The target was an HTH cro/C1-type domain-containing protein.

Target sequence: MEMYNPPHPGEVIKGLWLKPANISITEAAKALAVSRKTLSKIINGNGSVTPEMAVRLSIALGGSAESWIGHQVTYDLWQIKQYKHELGVNVLKVA

Starting nanobody, numbered sequentially along its chain: QVQLQESGGGLVQAGGSLRLSCAASGNTSSLDLMGWYRQAPGKEREFVAAIFSDGMTAYADSVKGRFTISRDNAKNTVYLQMNSLKPEDTAVYYCASLNNNYWGQGTQVTVSS

Modelled complex:
Amino acid sequence: MEMYNPPHPGEVIKGLWLKPANISITEAAKALAVSRKTLSKIINGNGSVTPEMAVRLSIALGGSAESWIGHQVTYDLWQIKQYKHELGVNVLKVA
Amino acid sequence: QVQLQESGGGLVQAGGSLRLSCAASGNTSSLDLMGWYRQAPGKEREFVAAIFSDGMTAYADSVKGRFTISRDNAKNTVYLQMNSLKPEDTAVYYCASLNNNYWGQGTQVTVSS
Repeated sequence: MEMYNPPHPGEVIKGLWLKPANISITEAAKALAVSRKTLSKIINGNGSVTPEMAVRLSIALGGSAESWIGHQVTYDLWQIKQYKHELGVNVLKVA
Repeated sequence: QVQLQESGGGLVQAGGSLRLSCAASGNTSSLDLMGWYRQAPGKEREFVAAIFSDGMTAYADSVKGRFTISRDNAKNTVYLQMNSLKPEDTAVYYCASLNNNYWGQGTQVTVSS
């Protein structure tokens, strides 16, 4: 069954900081080699896990880059499908 | 192409424990990032826990220290061990494959005071 309104990958990223040692957003951003602002946007659902960010997450935290990307794509596709009829795209008729 | 089936829900007293199972069937080679979500009546779905095929885990604040997610890759099964259960844990629990958008049917957990 396809997931209705799939969650943003930021929830999983946030859940990783809650292991025995508390890690601040500032510390996580340093490990990922990104700005705190960039990381905060992703965690709050206002930024995307790009392919580059997926690799950074894989190196710093674990998991595969493909899984991080897959989770983001799942979210993005559902969001876009909510207004797919407004995209104005027509079937290309080819003989 | 992947079916997810949860089991192990039920009625339990506060402070008790339950272990949920999520068995996957079909094209299971596509599975990687698995998770548990829950939904109480009248509320939005809430993240509970996630696990990657390499064993890395993530937890929501509300369940940290009480719930443990694990997996048996040979059996294509994900588990959620729930300890120190509270009435606010009452919900339908859903297994999900987050990287390719598959969702289970759900299993009811009811925690009485």

All structures and binding changes described here came from a computational model, and none was measured.

The first mutant, D32N/T57D/A58M/N101K, was predicted to bind far worse than the starting design, which remained the reference, the best design so far. The model could not place the mutant reliably, so its contacts were unknown. In the reference, the binder's small Ala58 in CDR2 sat against target Val12, Gly15 and Leu16. Methionine may have crowded that spot, although the other three substitutions could also have been responsible.

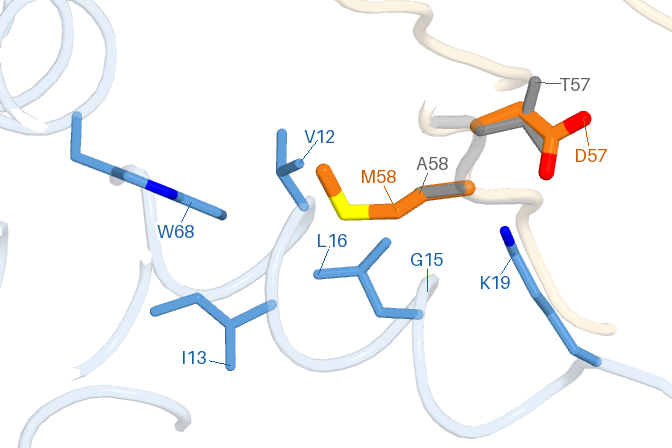
A58M and T57D are laid onto the reference pose near target Val12, Gly15, Leu16 and Lys19, with old side chains gray, new ones orange and target residues blue. Throughout, dashed lines are the polar contacts of just the one model drawn; the discussion ignores those that don't recur across predictions.

M56R, alone in CDR2, ranked worse than the reference. The binder's Met56 had rested against target Leu16, Leu61 and Gly62, whereas the arginine mutant gave no dependable pose. In this background, a charged group may have been a poor trade for a flexible hydrophobic side chain beside two leucines.

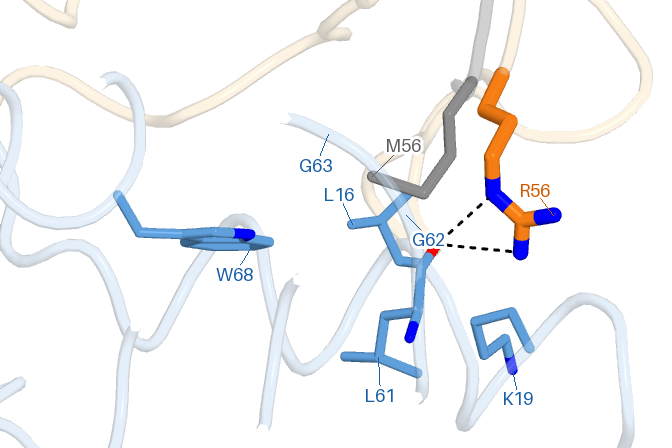
M56R is shown with target Leu16, Leu61 and Gly62.

The calculation strongly disfavored D32Y/F52P/D54Y/L98F. No trustworthy complex emerged, but the old contacts showed what was at stake. Binder Asp32 in CDR1 had hydrogen-bonded to target Ser64 and Ser67, while binder Phe52 had lain against target Val12, Gly63, Ser67 and Trp68. Proline removed that aromatic surface and restricted the backbone as bulky rings arrived elsewhere, leaving several plausible causes.

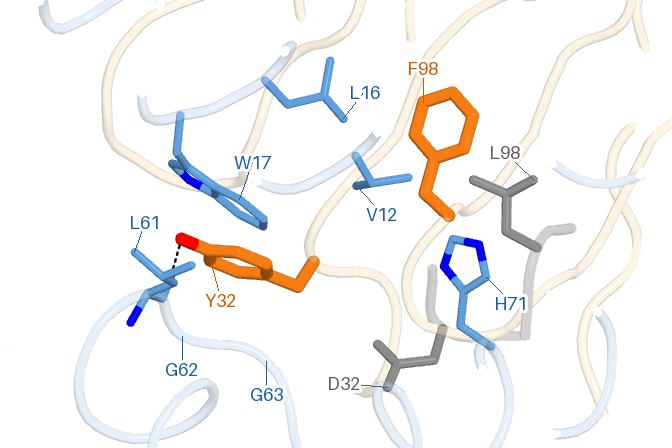
L98F and D32Y appear in a view that includes target Val12, Leu16 and His71.

T57S/N99D/N101H was predicted to bind better and became the reference. In CDR3, Asp99 added a hydrogen bond to target Ser67, plausibly because a carboxylate is a good acceptor for a hydroxyl. Binder His101 lay against target Thr74 and bonded backbone to backbone with target Met3. The binder's Trp103 also gained contact with target Pro7 and a hydrogen bond to the target's Tyr4 backbone, while binder Ser57 stayed peripheral. No single substitution could be credited.

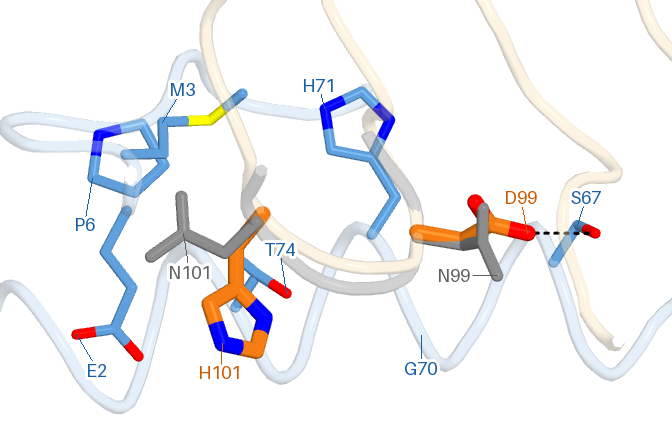
N101H and N99D are shown with target Met3, Ser67, Gly70 and Thr74.

L98T, in CDR3, was predicted to be helpful and was carried into the reference. Like leucine, threonine touched target Met3, Pro7 and His71, but it also hydrogen-bonded to that histidine and, through its backbone, to target Thr74. Binder His101 gained a hydrogen bond to target Glu2 as well. Threonine offers both a methyl and a hydroxyl on a short side chain, a combination that apparently suited this partly polar site.

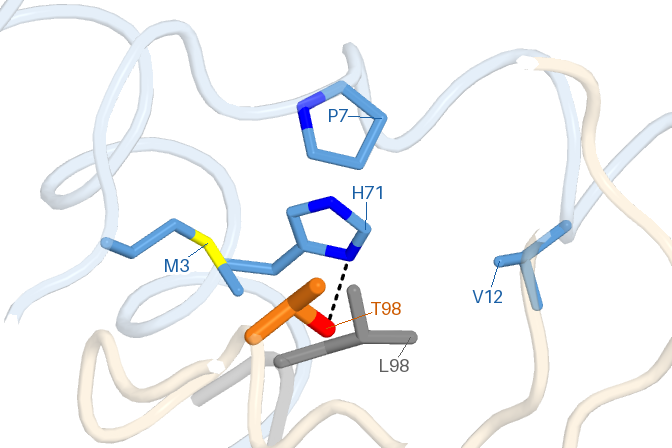
L98T is shown among target Met3, Pro7, Val12 and His71.

A58N/Y59F/H101N ranked far worse than the new reference and could not be positioned with confidence. Binder Tyr59 had bonded to target Gly15 through their backbones, which phenylalanine could in principle still do. Putting a larger, polar asparagine where binder Ala58 met target Val12 and Leu16 looked more suspect, though that substitution was not isolated.

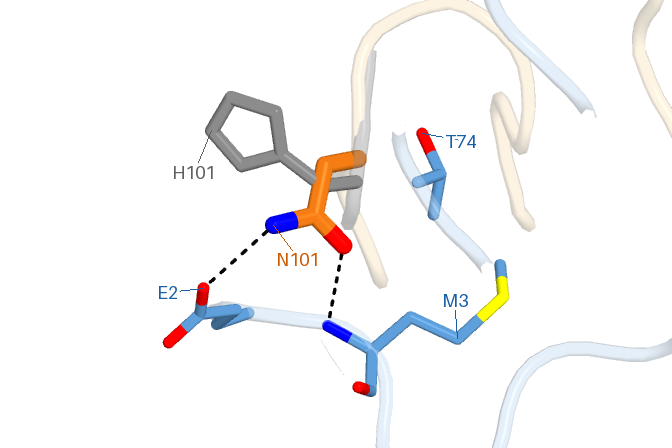
H101N is shown beside target Glu2, Met3 and Thr74.

M56N/D99N/H101N was predicted to be very harmful. Binder Asn56 hydrogen-bonded to the backbone of target Leu61 but gave up methionine's nonpolar contacts. The two CDR3 substitutions removed the hydrogen bonds from those positions to target Ser67 and Glu2, and the backbone link between binder Tyr59 and target Gly15 disappeared too. Losses spread across both loops probably outweighed the new bonding.

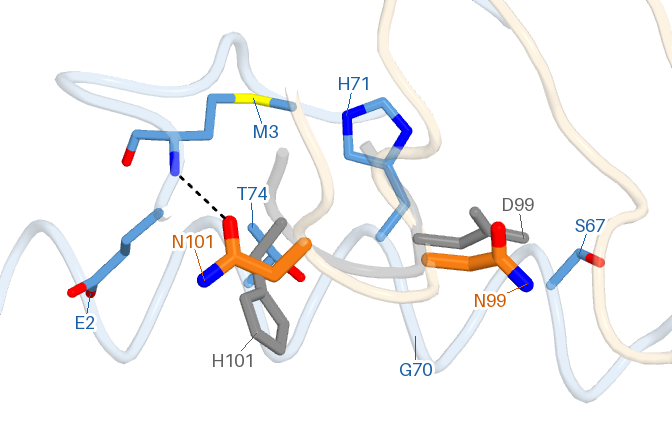
H101N and D99N appear with target Glu2, Met3, Ser67 and Thr74.

The calculation disfavored S30G/T98L/H101N. Binder position 30 had no persistent target contact before or after, and Asn101 kept hydrogen bonds to target Glu2 and Met3. Binder Leu98 retained the packing but lost the bonds to target His71 and Thr74. Because it reversed a substitution already favored on its own, T98L was the likeliest cause.

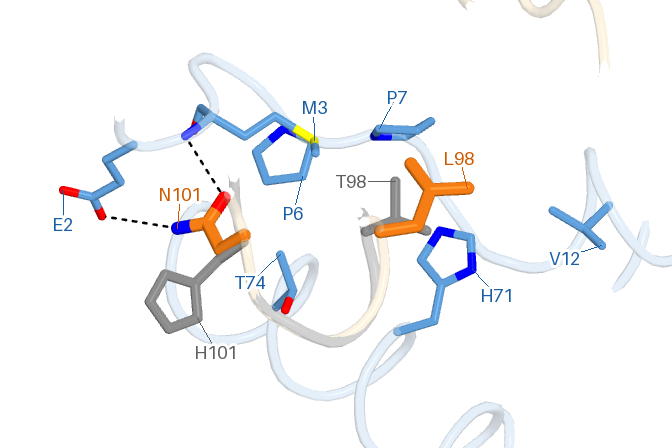
T98L and H101N are shown with target Glu2, Met3, Pro7, His71 and Thr74.

With N100G, the nanobody was predicted to bind worse. Its Asn100 had only grazed target Thr74, and glycine made no lasting contact, so direct interactions explained little. Binder His101 lost its bond to target Glu2, although binder Lys64 gained one to the backbone of target Lys19. Glycine may have loosened CDR3 at this point.

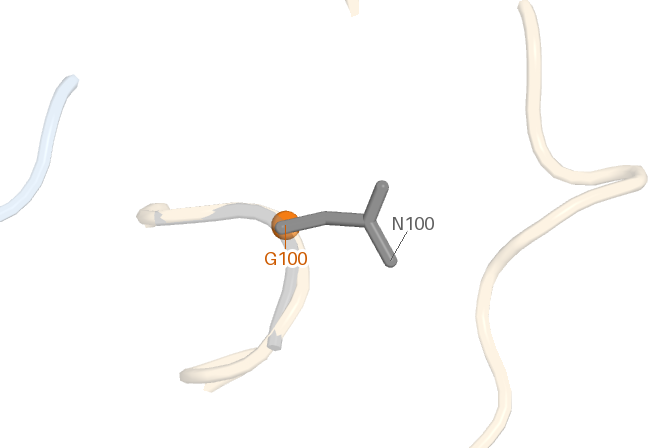
N100G is shown with no target residue close enough to draw.

M56R, now made in the reference carrying Thr98, ranked far worse. Once again, replacing the methionine that lay against target Leu16, Leu61 and Gly62 left the model without a reliable complex. The substitutions accepted so far had evidently not made arginine acceptable as a lone change.

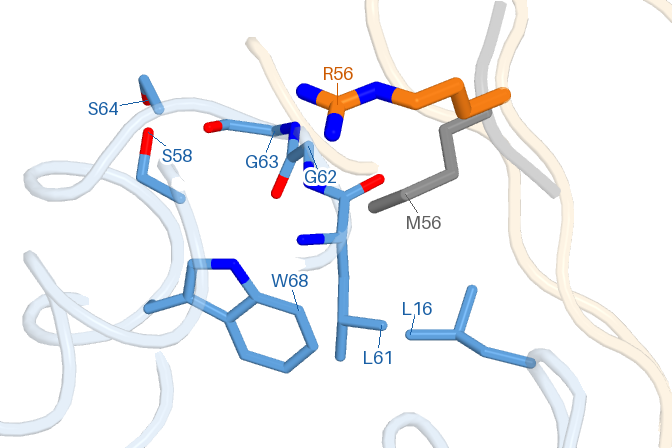
M56R is laid onto the reference pose near target Leu16, Leu61 and Gly62.

S57A was predicted to be harmless, ranking about level with the reference, which kept its serine. Both side chains merely brushed target Leu16, suggesting that the hydroxyl at this CDR2 position contributed little.

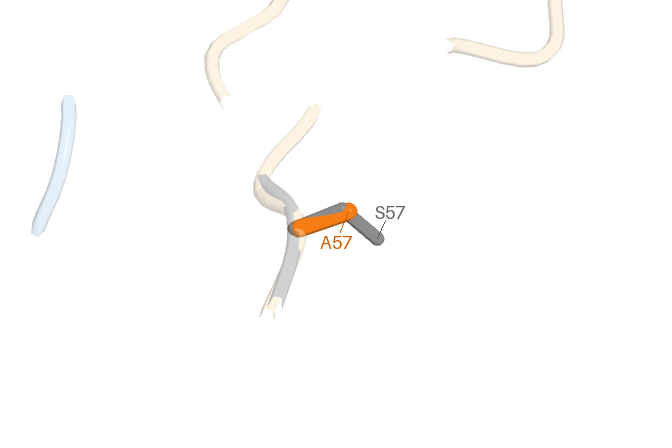
S57A is shown without target residues, none being near enough to draw.

D54S/T98F/D99N/H101N was strongly disfavored. The binder's shorter Ser54 no longer reached the backbone of target Gly63. Binder Phe98 still touched target Pro7 and His71, but it lost target Met3, and its ring could not replace threonine's hydrogen bond to the histidine. The two new asparagines gave up bonds to target Ser67, Glu2 and Met3, so the penalty was probably shared.

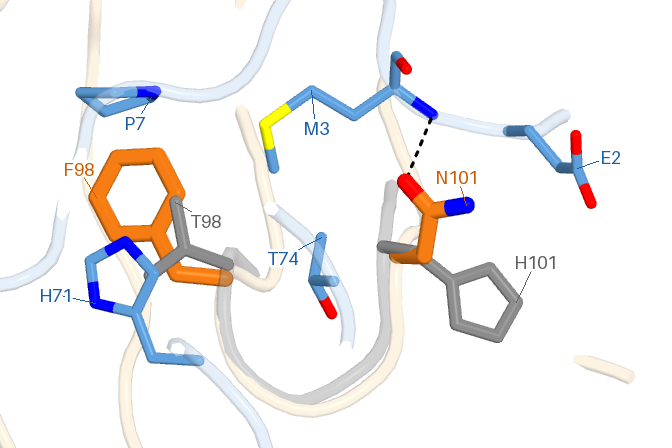
T98F and H101N appear with target Glu2, Met3, Pro7, His71 and Thr74.

T98Q was predicted to bind far worse. Glutamine preserved the hydrogen bonds to target His71 and Thr74, yet lost contact with target Pro7. Its neighbors suffered too: binder Asp99 no longer touched target Gly70, and binder His101 lost its bond to target Glu2. Hydrogen bonding alone therefore did not account for threonine's advantage, and its compact, branched shape probably mattered for seating the loop.

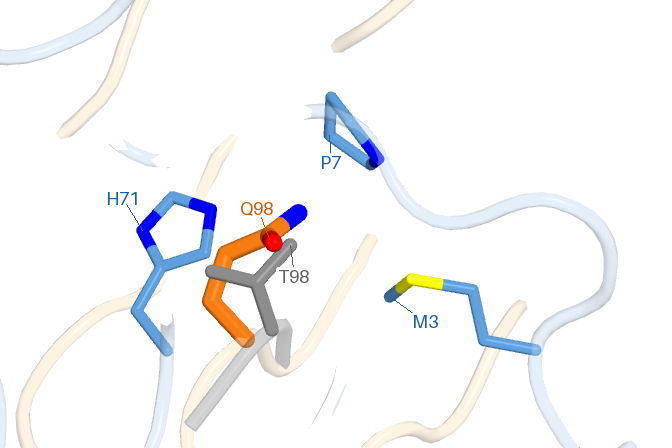
T98Q is shown among target Met3, Pro7 and His71.

On its own, M56N ranked worse. Asparagine exchanged methionine's packing against target Leu16, Leu61 and Gly62 for a hydrogen bond to the Leu61 backbone, and binder His101 again lost its bond to target Glu2. A short polar side chain apparently could not compensate for leaving this nonpolar patch uncovered.

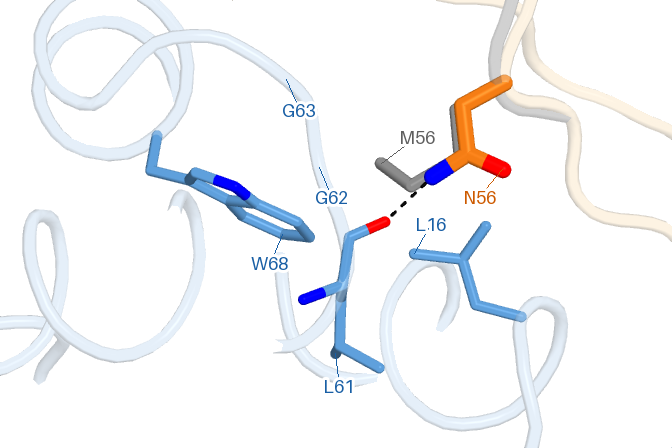
M56N is shown with target Leu16, Leu61 and Gly62.

D54E/S57A/H101N was predicted to be harmful. Binder Glu54 maintained the bond to the target's Gly63 backbone, and S57A had been neutral alone. Binder Asn101 lacked histidine's contacts with target Glu2, while binder Ala50 and Trp103 lost their interactions with target Val12 and Tyr4, respectively. Either the longer acid or the altered CDR3 could have shifted the fit.

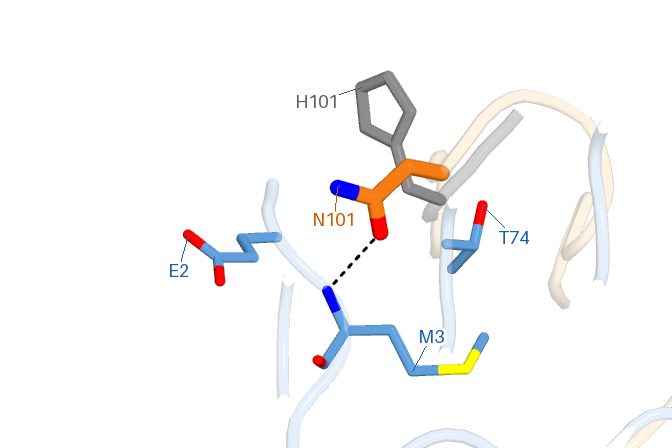
H101N appears with target Glu2, Met3 and Thr74.

The calculation favored D32G/M56R/S57A/H101G, which became the reference. Binder Arg56 now lay against target Leu16 and hydrogen-bonded to the backbone of target Leu61, as its long aliphatic stem and polar tip allow. Binder Gly101 kept the backbone bond to target Met3, and binder Phe52 regained contact with target Val12, while Gly32 surrendered the binder's CDR1 bonds to target Ser64 and Ser67. Since arginine alone had twice been disfavored, its effect seemed to depend on its companions. The glycines may have let the nanobody settle differently, but the contacts did not establish why the combination gained.

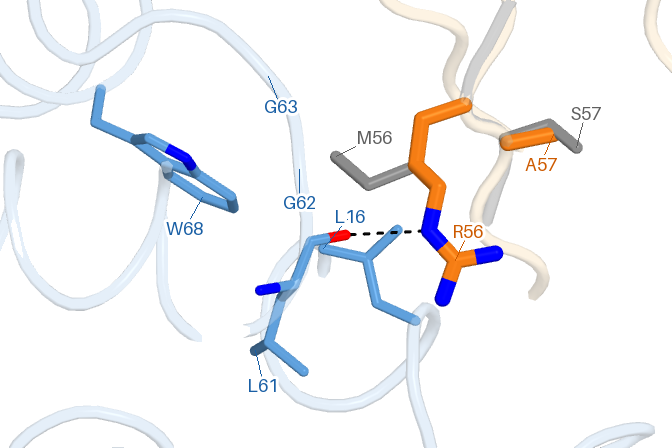
M56R and S57A are shown with target Leu16, Leu61, Gly62 and Trp68.

F52L/N100T/Y102V ranked far worse than this reference. Binder Leu52 touched target Leu16, Trp17 and Gly63, abandoning phenylalanine's contacts with target Val12, Ser67 and Trp68. The backbone bond between binder Tyr59 and target Gly15 also vanished. Binder positions 100 and 102 had only skimmed the target, so the missing aromatic ring was the most plausible cause, though an effect on CDR3 shape remained possible.

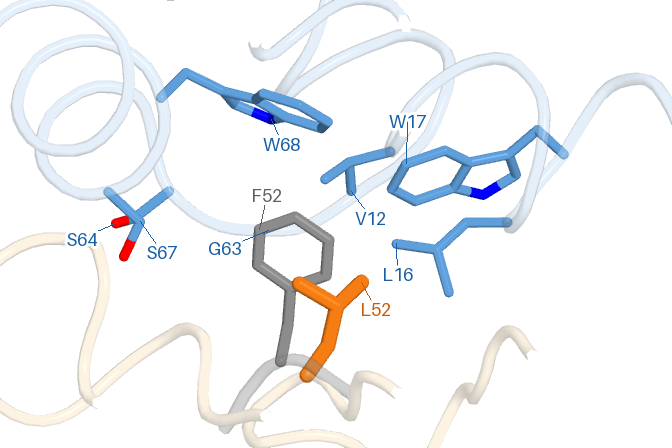
F52L is shown with target Val12, Leu16, Trp17, Ser67 and Trp68.

The best design overall carried D32G/M56R/T57A/L98T/N99D/N101G relative to the starting nanobody. It was predicted to bind far better than the start, with a confidently modelled interface.

Final sequence: QVQLQESGGGLVQAGGSLRLSCAASGNTSSLGLMGWYRQAPGKEREFVAAIFSDGRAAYADSVKGRFTISRDNAKNTVYLQMNSLKPEDTAVYYCASTDNGYWGQGTQVTVSS

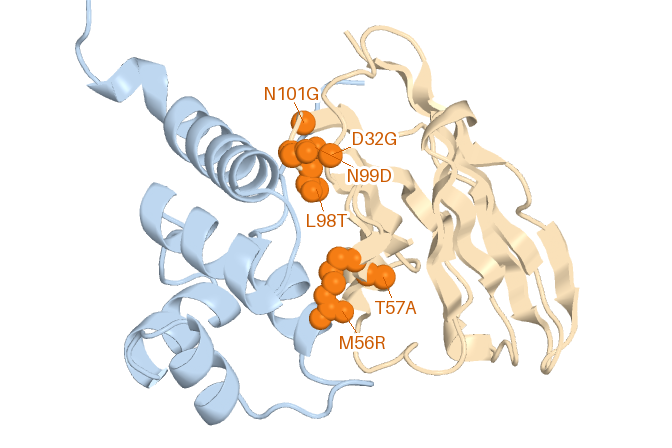
The whole final complex is shown with the target pale blue, the binder pale orange and side chains that differ from the start as orange spheres.

For this target, the predictions favored a binder whose CDR2 covered the nonpolar surface around target Val12, Leu16 and Trp68, using an aromatic Phe52 and small alanines at 50 and 58. Binder position 56 did best with a long side chain reaching target Leu16: methionine, or arginine only alongside its accompanying substitutions. Binder Asp54 and the Tyr59 backbone added hydrogen bonds to the target's main chain.

In CDR3, the clearest preference was for compact, polar Thr98 against target Pro7 and His71. The favored designs also had binder Asp99 bonding to target Ser67, and binder residue 101 and Trp103 holding the target's N-terminal backbone, a role that glycine could fill at 101. Framework Tyr37 and Phe47 extended the packing, while position 57 accepted serine or alanine equally. The predictions argued against larger side chains at binder position 98, a short polar one at 56 and glycine at 100. Less certainly, because the evidence came from combined substitutions, they also argued against enlarging the binder's Ala58 or removing its Phe52 ring.